# Editing a minibinder against a BppU N-terminal domain-containing protein

The starting design was a helical minibinder of 77 residues, modelled against a BppU N-terminal domain-containing protein from an Akkermansiaceae bacterium.

Starting design: SVQRNVNEVSALLDKVKTLKDADAVIDRISELGQYDVEFLQRVLPVVEKKADAATDPTVKELYDEIITTVKQYIEAN

Target: MPIIRKVTDIAAAGTFFPLQGSQYEYLPFNALIEFAIVNRDATGTNDLKATVYSGSDVLQEQANVDVKATATAVYPDDFLLQDVAAAGERIGVQLDSVASANAICLTVVRITPL

Computed backbone of the complex, before any changes:
Amino acid sequence: MPIIRKVTDIAAAGTFFPLQGSQYEYLPFNALIEFAIVNRDATGTNDLKATVYSGSDVLQEQANVDVKATATAVYPDDFLLQDVAAAGERIGVQLDSVASANAICLTVVRITPL
Amino acid sequence: SVQRNVNEVSALLDKVKTLKDADAVIDRISELGQYDVEFLQRVLPVVEKKADAATDPTVKELYDEIITTVKQYIEAN
């Protein structure tokens, strides 16, 4: 079972795509996809929004990312979003930062072949 | 070899002080053998020993998070 882990260092307001270019951005098989997204903003000054999609389905749009100062996402508690997706479908996370302070976002995706 | 990879991870663990250091260790474990159960099972007691020996509570917590990640990689296989 593949697990994708990406740490995104956000130095300014902007838009980021942590899964873009990854091996599993386009699914090679039918799968259960589980997403964990954690904002490690220890200063508490960064507003981070996440949009999560699987194929044509928008699972979450511009939702606040909860703050947790951690190196890991805890399964299952931190994996709040899931979808069953077919081979060839694209999965993605879009991060939008509106703050000027640094943030570090942890994105973890579990891919269970079906 | 699996032993060389375990030794590399052990050396990185000795340098862990911050979340960024823990990220580097976890990323390297994933590169060396996310799907290699023998490697992961041999790394796990190494991290556990270092966590038990750690005196700085911040470092101990970082080791505990690495332990959690390695266990989740093992369970994923």

On the binder's helix 2, D23 formed salt bridges with target R5 and R40, D27 paired with target R5, and L19 and I26 added packing. Helix 4 lay along the target loop from T70 to Y75, held by packing and hydrogen bonds. Binder loop residues Q34 and Y35, with the end of helix 4, met the target's N-terminus.

All structures and binding effects here are computed estimates that experiments would have to confirm.

## 1. L19Y

With L19Y, the predicted association with the target improved. Leucine on helix 2 had rested against target T70 and A71. Tyrosine kept those contacts, reached target R40 and A69, and hydrogen-bonded to the A69 backbone, probably profiting from a flat ring with a polar tip. Binder E65 also gained a hydrogen bond to the target T72 backbone. This design became the running best.

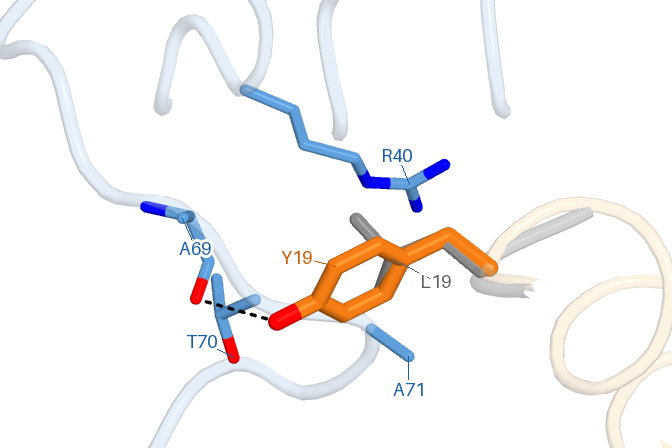
L19Y beside target R40, A69, T70 and A71, with the old side chain gray, the new one orange and target residues blue. In every panel, a dashed line is a polar contact in that particular model; a bond that most other predictions lack is treated as absent in the text.

## 2. A22R, D23E and Y35Q

With A22R, D23E and Y35Q, expected affinity fell sharply. No reliable bound arrangement emerged. On helix 2, A22 had grazed target A71 and D23 had bridged target R5 and R40, while loop residue Y35 had touched target P2. Adding arginine near the target's arginines could have been costly, but the edits' effects could not be separated. All were discarded.

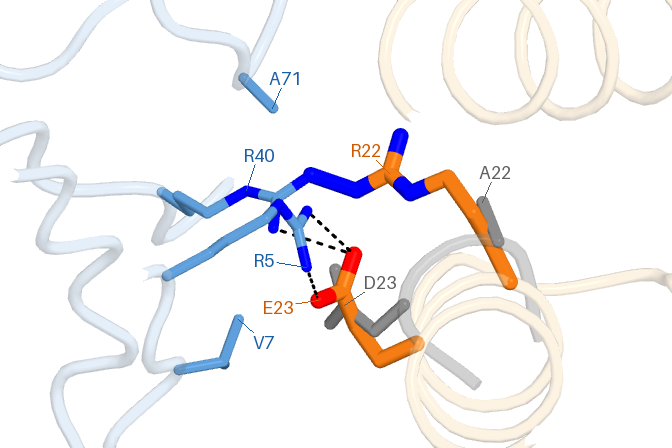
D23E and A22R with target R5, V7, R40 and A71.

## 3. E61K

The binder with E61K was predicted to outbind the running best. Glutamate on helix 4 had made no lasting target contact, whereas lysine hydrogen-bonded to the target A69 backbone, as an amine can with an exposed carbonyl. That gain apparently outweighed the loss of binder E65's hydrogen bonds to target T70 and T72. The edit was carried forward.

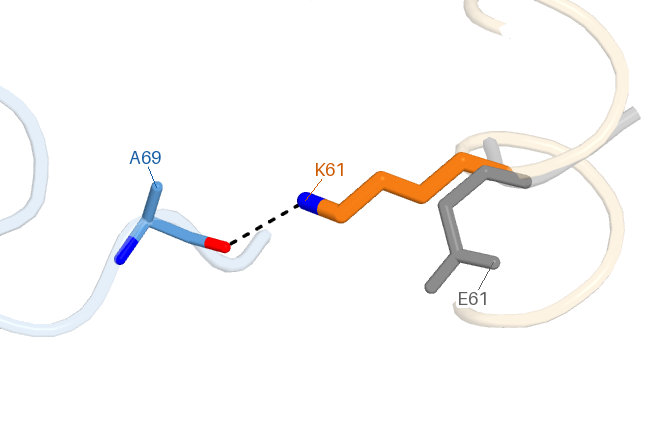
E61K with target A69.

## 4. Q34L

When Q34L was introduced, the computed verdict was essentially no change. This loop position traded a hydrogen bond to the target I3 backbone for nonpolar packing on the same residue. Binder Y35 picked up target M1, while binder A76 lost its backbone hydrogen bond to M1 and its contact with target I3. These shifts may have cancelled out, and glutamine stayed.

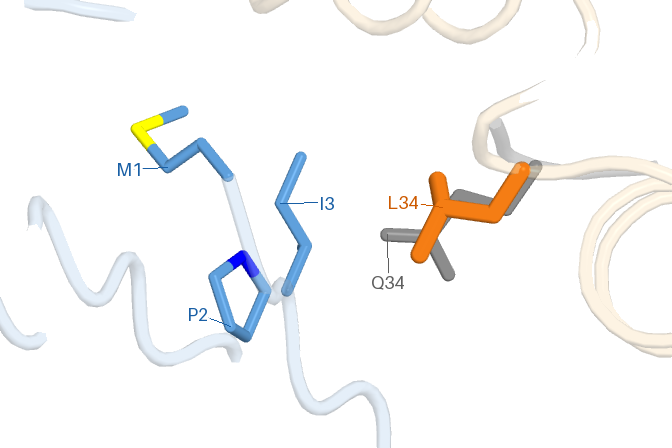
Q34L with target M1, P2 and I3.

## 5. A22S, Y35G and T68N

Carrying A22S, Y35G and T68N, the modelled binder bound much less readily. Positions 22 and 35 lost touch with target A71 and P2, respectively. On helix 4, N68 replaced packing on target T72 with a hydrogen bond to the target A73 backbone. Binder Y19 and Q34 also lost their hydrogen bonds to the target backbone, and Y19 left target T70. The disturbance was widespread and could not be traced to any one edit, and none was kept.

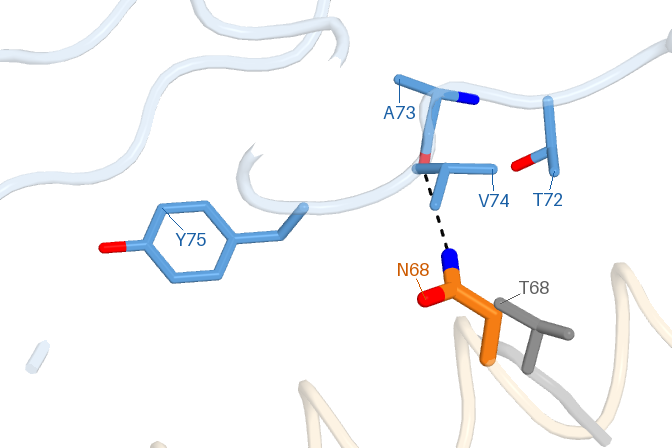
T68N with target T72, A73, V74 and Y75.

## 6. S30E, Q34M and T68I

Compared with the running best, S30E, Q34M and T68I produced roughly equivalent predicted binding. On helix 2, E30 brought a negative charge toward target R5 but only brushed it. M34 exchanged the hydrogen bond to target I3 for packing, and I68 lay against target T72 as threonine had, in keeping with their similar branched shapes. The running best stood.

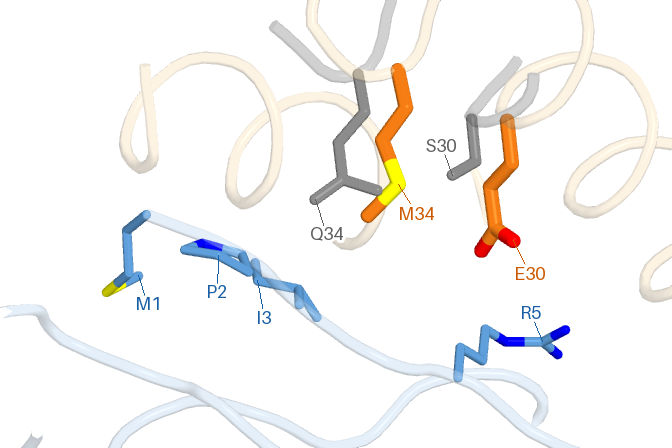
Q34M and S30E with target M1, P2, I3 and R5.

## 7. Q72D

With Q72D, the modelled association deteriorated. Glutamine on helix 4 had hydrogen-bonded to the backbone of target A73 and Y75. Aspartate, shorter and unable to donate a hydrogen bond, only skimmed target I3, T72, A73 and R110. Binder E65 regained its bond to target T70, apparently too little to compensate. The edit was dropped.

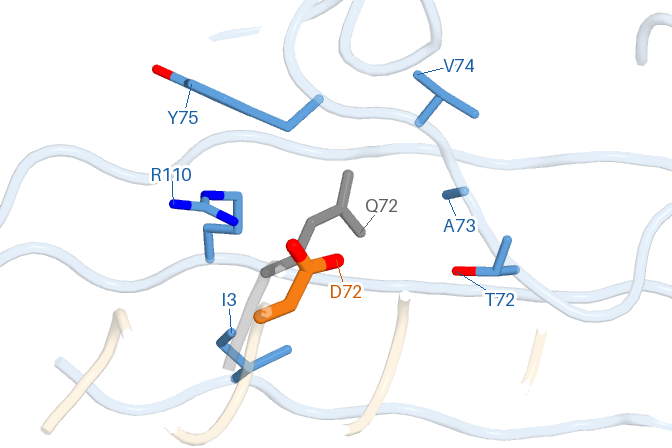
Q72D with target I3, T72, A73, Y75 and R110.

## 8. D23A

Following D23A, predicted affinity decreased steeply, and the binder could not be placed with confidence. Alanine removed the helix 2 carboxylate that had paired with target R5 and R40, suggesting that these salt bridges anchored the complex. Aspartate was retained.

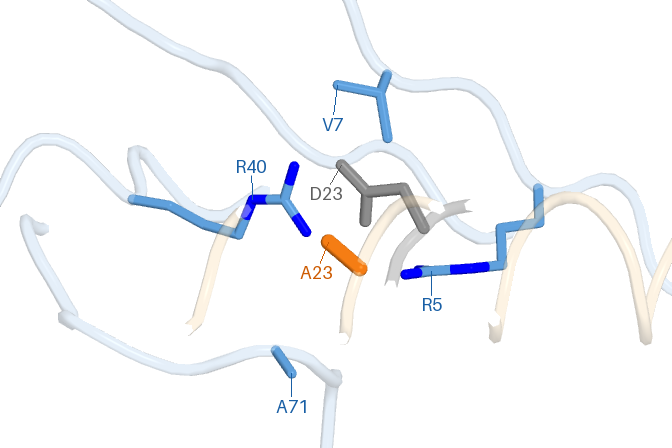
D23A with target R5, V7, R40 and A71.

## 9. A22E, I26V and E65R

The binder with A22E, I26V and E65R was predicted to underperform the running best by a wide margin. No dependable complex was obtained. The edits put a charge beside target A71, shortened the helix 2 side chain resting on target R5, and reversed the charge of the helix 4 residue lying along target T70 to T72. Any of these could have mattered, and all were set aside.

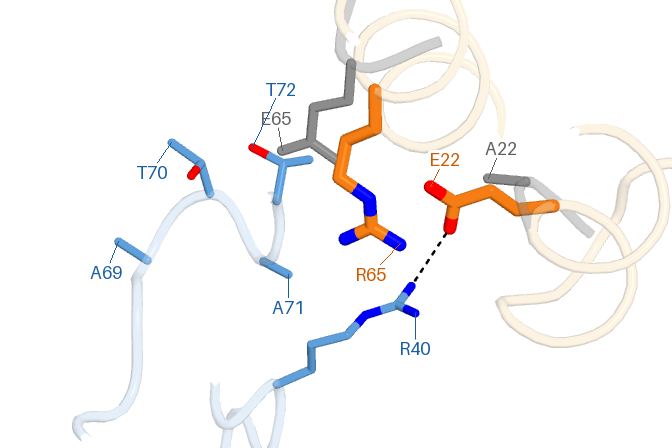
E65R and A22E with target R40, A69, T70, A71 and T72.

## 10. Y19W

When Y19W was introduced, the computed verdict was severe impairment. Tryptophan touched only target A71, giving up the packing on target R40, A69 and T70 and the hydrogen bond to A69. The larger ring, lacking a hydroxyl, presumably could not sit as tyrosine had. Tyrosine remained.

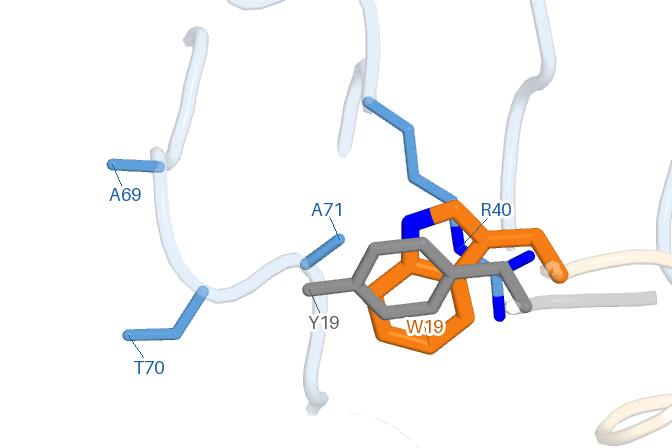
Y19W with target R40, A69, T70 and A71.

## 11. Y35H

Bearing Y35H, the binder was expected to bind about as before. The smaller histidine ring no longer held against target P2, and neighboring binder Q34 lost its hydrogen bond to target I3. These loop contacts therefore seemed to contribute little. The edit was not adopted.

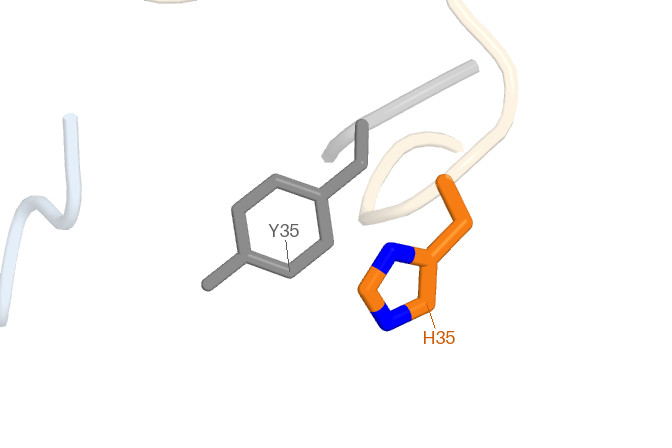
Y35H, with the old binder laid onto the new pose and no target residue close enough to be drawn.

## 12. Y19R

Compared with the running best, Y19R produced far looser predicted binding. The model gave no trustworthy placement. Arginine replaced the ring that had packed on target R40 and A69 to A71, and its positive charge may have been repelled by R40. The edit was rejected.

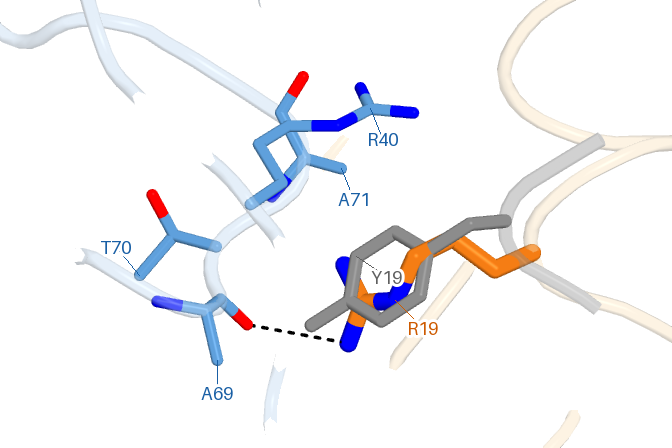
Y19R with target R40, A69, T70 and A71.

## 13. D23E

With D23E alone, the predicted association deteriorated greatly, leaving no convincing bound structure. Glutamate preserved the charge but added a methylene group. Taken with D23A, this suggested that pairing with target R5 and R40 needed a carboxylate at aspartate's particular reach. The edit could also have been enough to explain step 2, and it was again discarded.

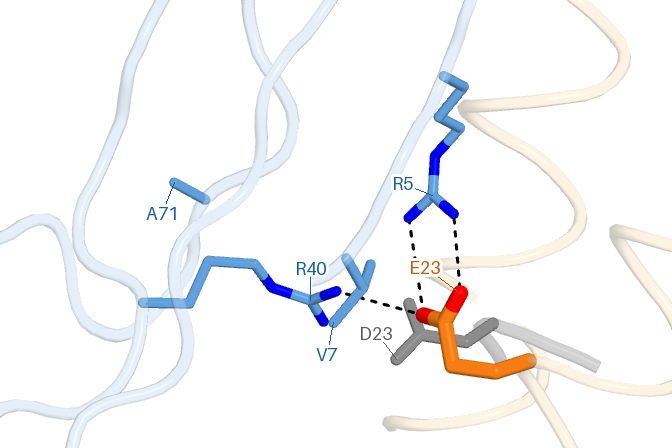
D23E with target R5, V7, R40 and A71.

## 14. Y19N

After Y19N, expected affinity decreased. Asparagine still met target R40 but lost target A69 to A71, including the backbone hydrogen bond, although binder E65 recovered its bond to target T70. The small amide was probably too short to span the patch that tyrosine covered. The running best was unchanged.

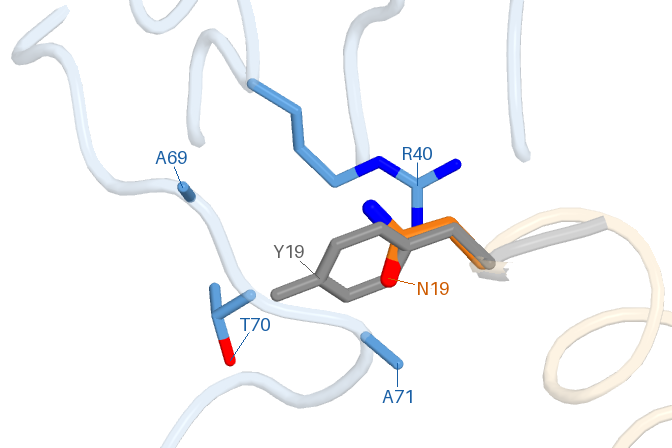
Y19N with target R40, A69, T70 and A71.

## 15. E65L

The binder with E65L fell far short of the running best in predicted binding. Leucine on helix 4 kept contact with target T72 but lost target T70 and A71, and it could not hydrogen-bond to the A71 backbone. Binder Y19 also came away from target R40, A69 and T70, suggesting that the polar residue at 65 helped seat both helices. Leucine was not kept.

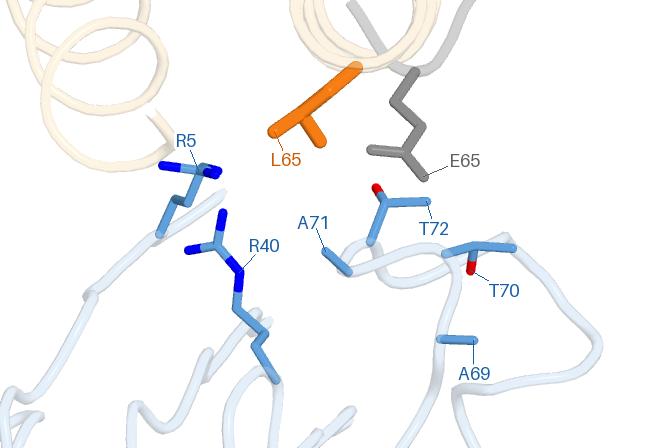
E65L with target R40, A69, T70, A71 and T72.

## 16. S30E, E65D and N77Q

When S30E, E65D and N77Q were introduced, the computed verdict was improvement. D65 preserved the hydrogen bond to the target A71 backbone and the packing on target A71 and T72, though not on T70. E30 lightly touched target R5, and the binder's terminal residue 77 stayed clear of the target. The contacts did not clearly explain the gain, and no single edit could be credited. All three entered the running best.

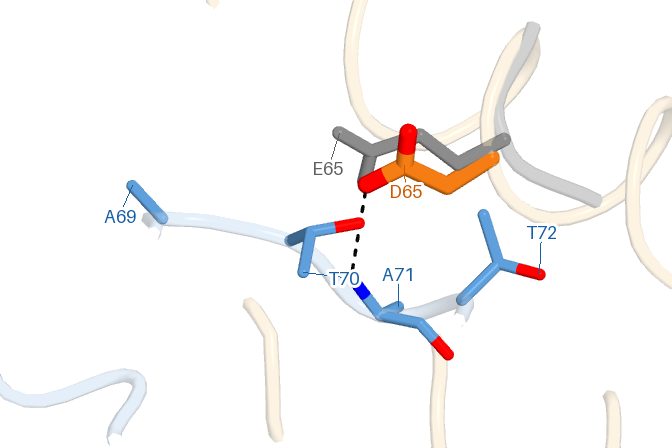
E65D with target A69, T70, A71 and T72.

## 17. D65L

Given D65L, the modelled binder bound much less readily. As in step 15, leucine touched only target T72, the hydrogen bond to target A71 vanished, and binder Y19 lost target R40, A69 and T70. The repetition supported the idea that this position needed a hydrogen-bond acceptor. Aspartate stayed.

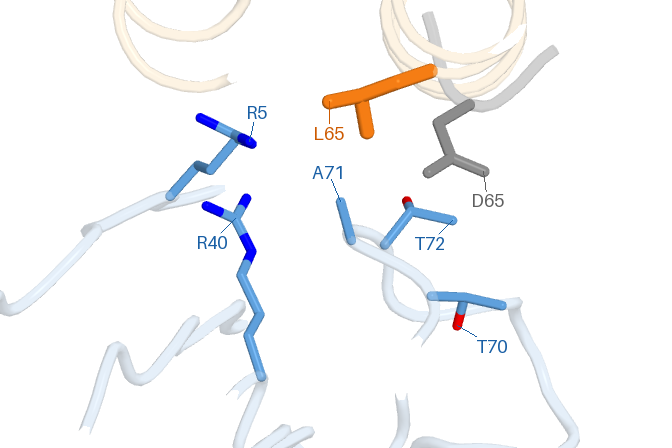
D65L with target R40, T70, A71 and T72.

## 18. K20N

Compared with the running best, K20N produced about equivalent predicted binding. Lysine on helix 2 had made no persistent target contact, and asparagine merely grazed target R40. Removing a positive charge at this apparently peripheral position brought no clear benefit, so lysine remained.

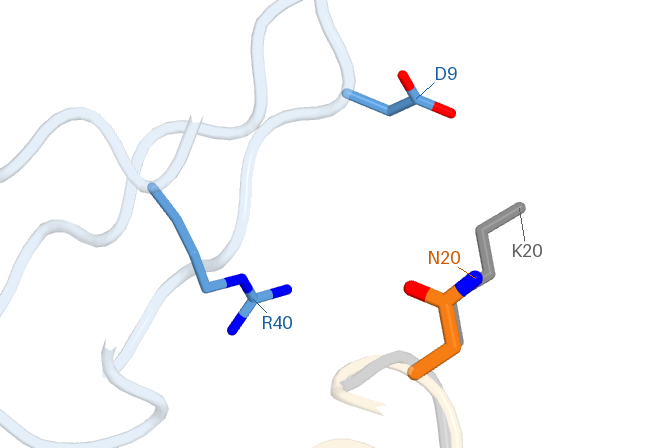
K20N with target D9 and R40.

## The resulting design

The best design overall came from step 16 and carried L19Y, S30E, E61K, E65D and N77Q. Its interface was modelled with confidence, and its predicted binding was far better than that of the start.

Final design: SVQRNVNEVSALLDKVKTYKDADAVIDRIEELGQYDVEFLQRVLPVVEKKADAATDPTVKKLYDDIITTVKQYIEAQ

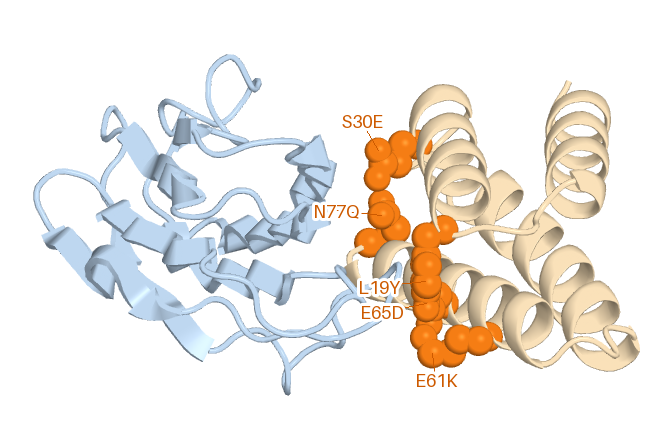
The whole final complex, with the target pale blue, the binder pale orange and side chains that differ from the start as orange spheres.

## What this target wants from a binder

The predictions favored acidic partners for target R5 and R40, specifically aspartate at binder position 23, where both alanine and glutamate were very costly. Binder D27 and I26 also met target R5, but neither was tested alone.

Along the target loop from A69 to Y75, they favored side chains that hydrogen-bond to backbone: tyrosine at binder position 19, lysine at 61, aspartate or glutamate at 65, and glutamine at 72. Tyrosine also supplied broad packing, and it outperformed leucine, asparagine, tryptophan and arginine. Leucine at 65 and aspartate at 72 were choices to avoid.

Binder positions 20, 34 and 35 tolerated the single edits tried there. The predicted interface depended most on placing a carboxylate precisely at the target's arginines and matching the exposed backbone of the nearby loop.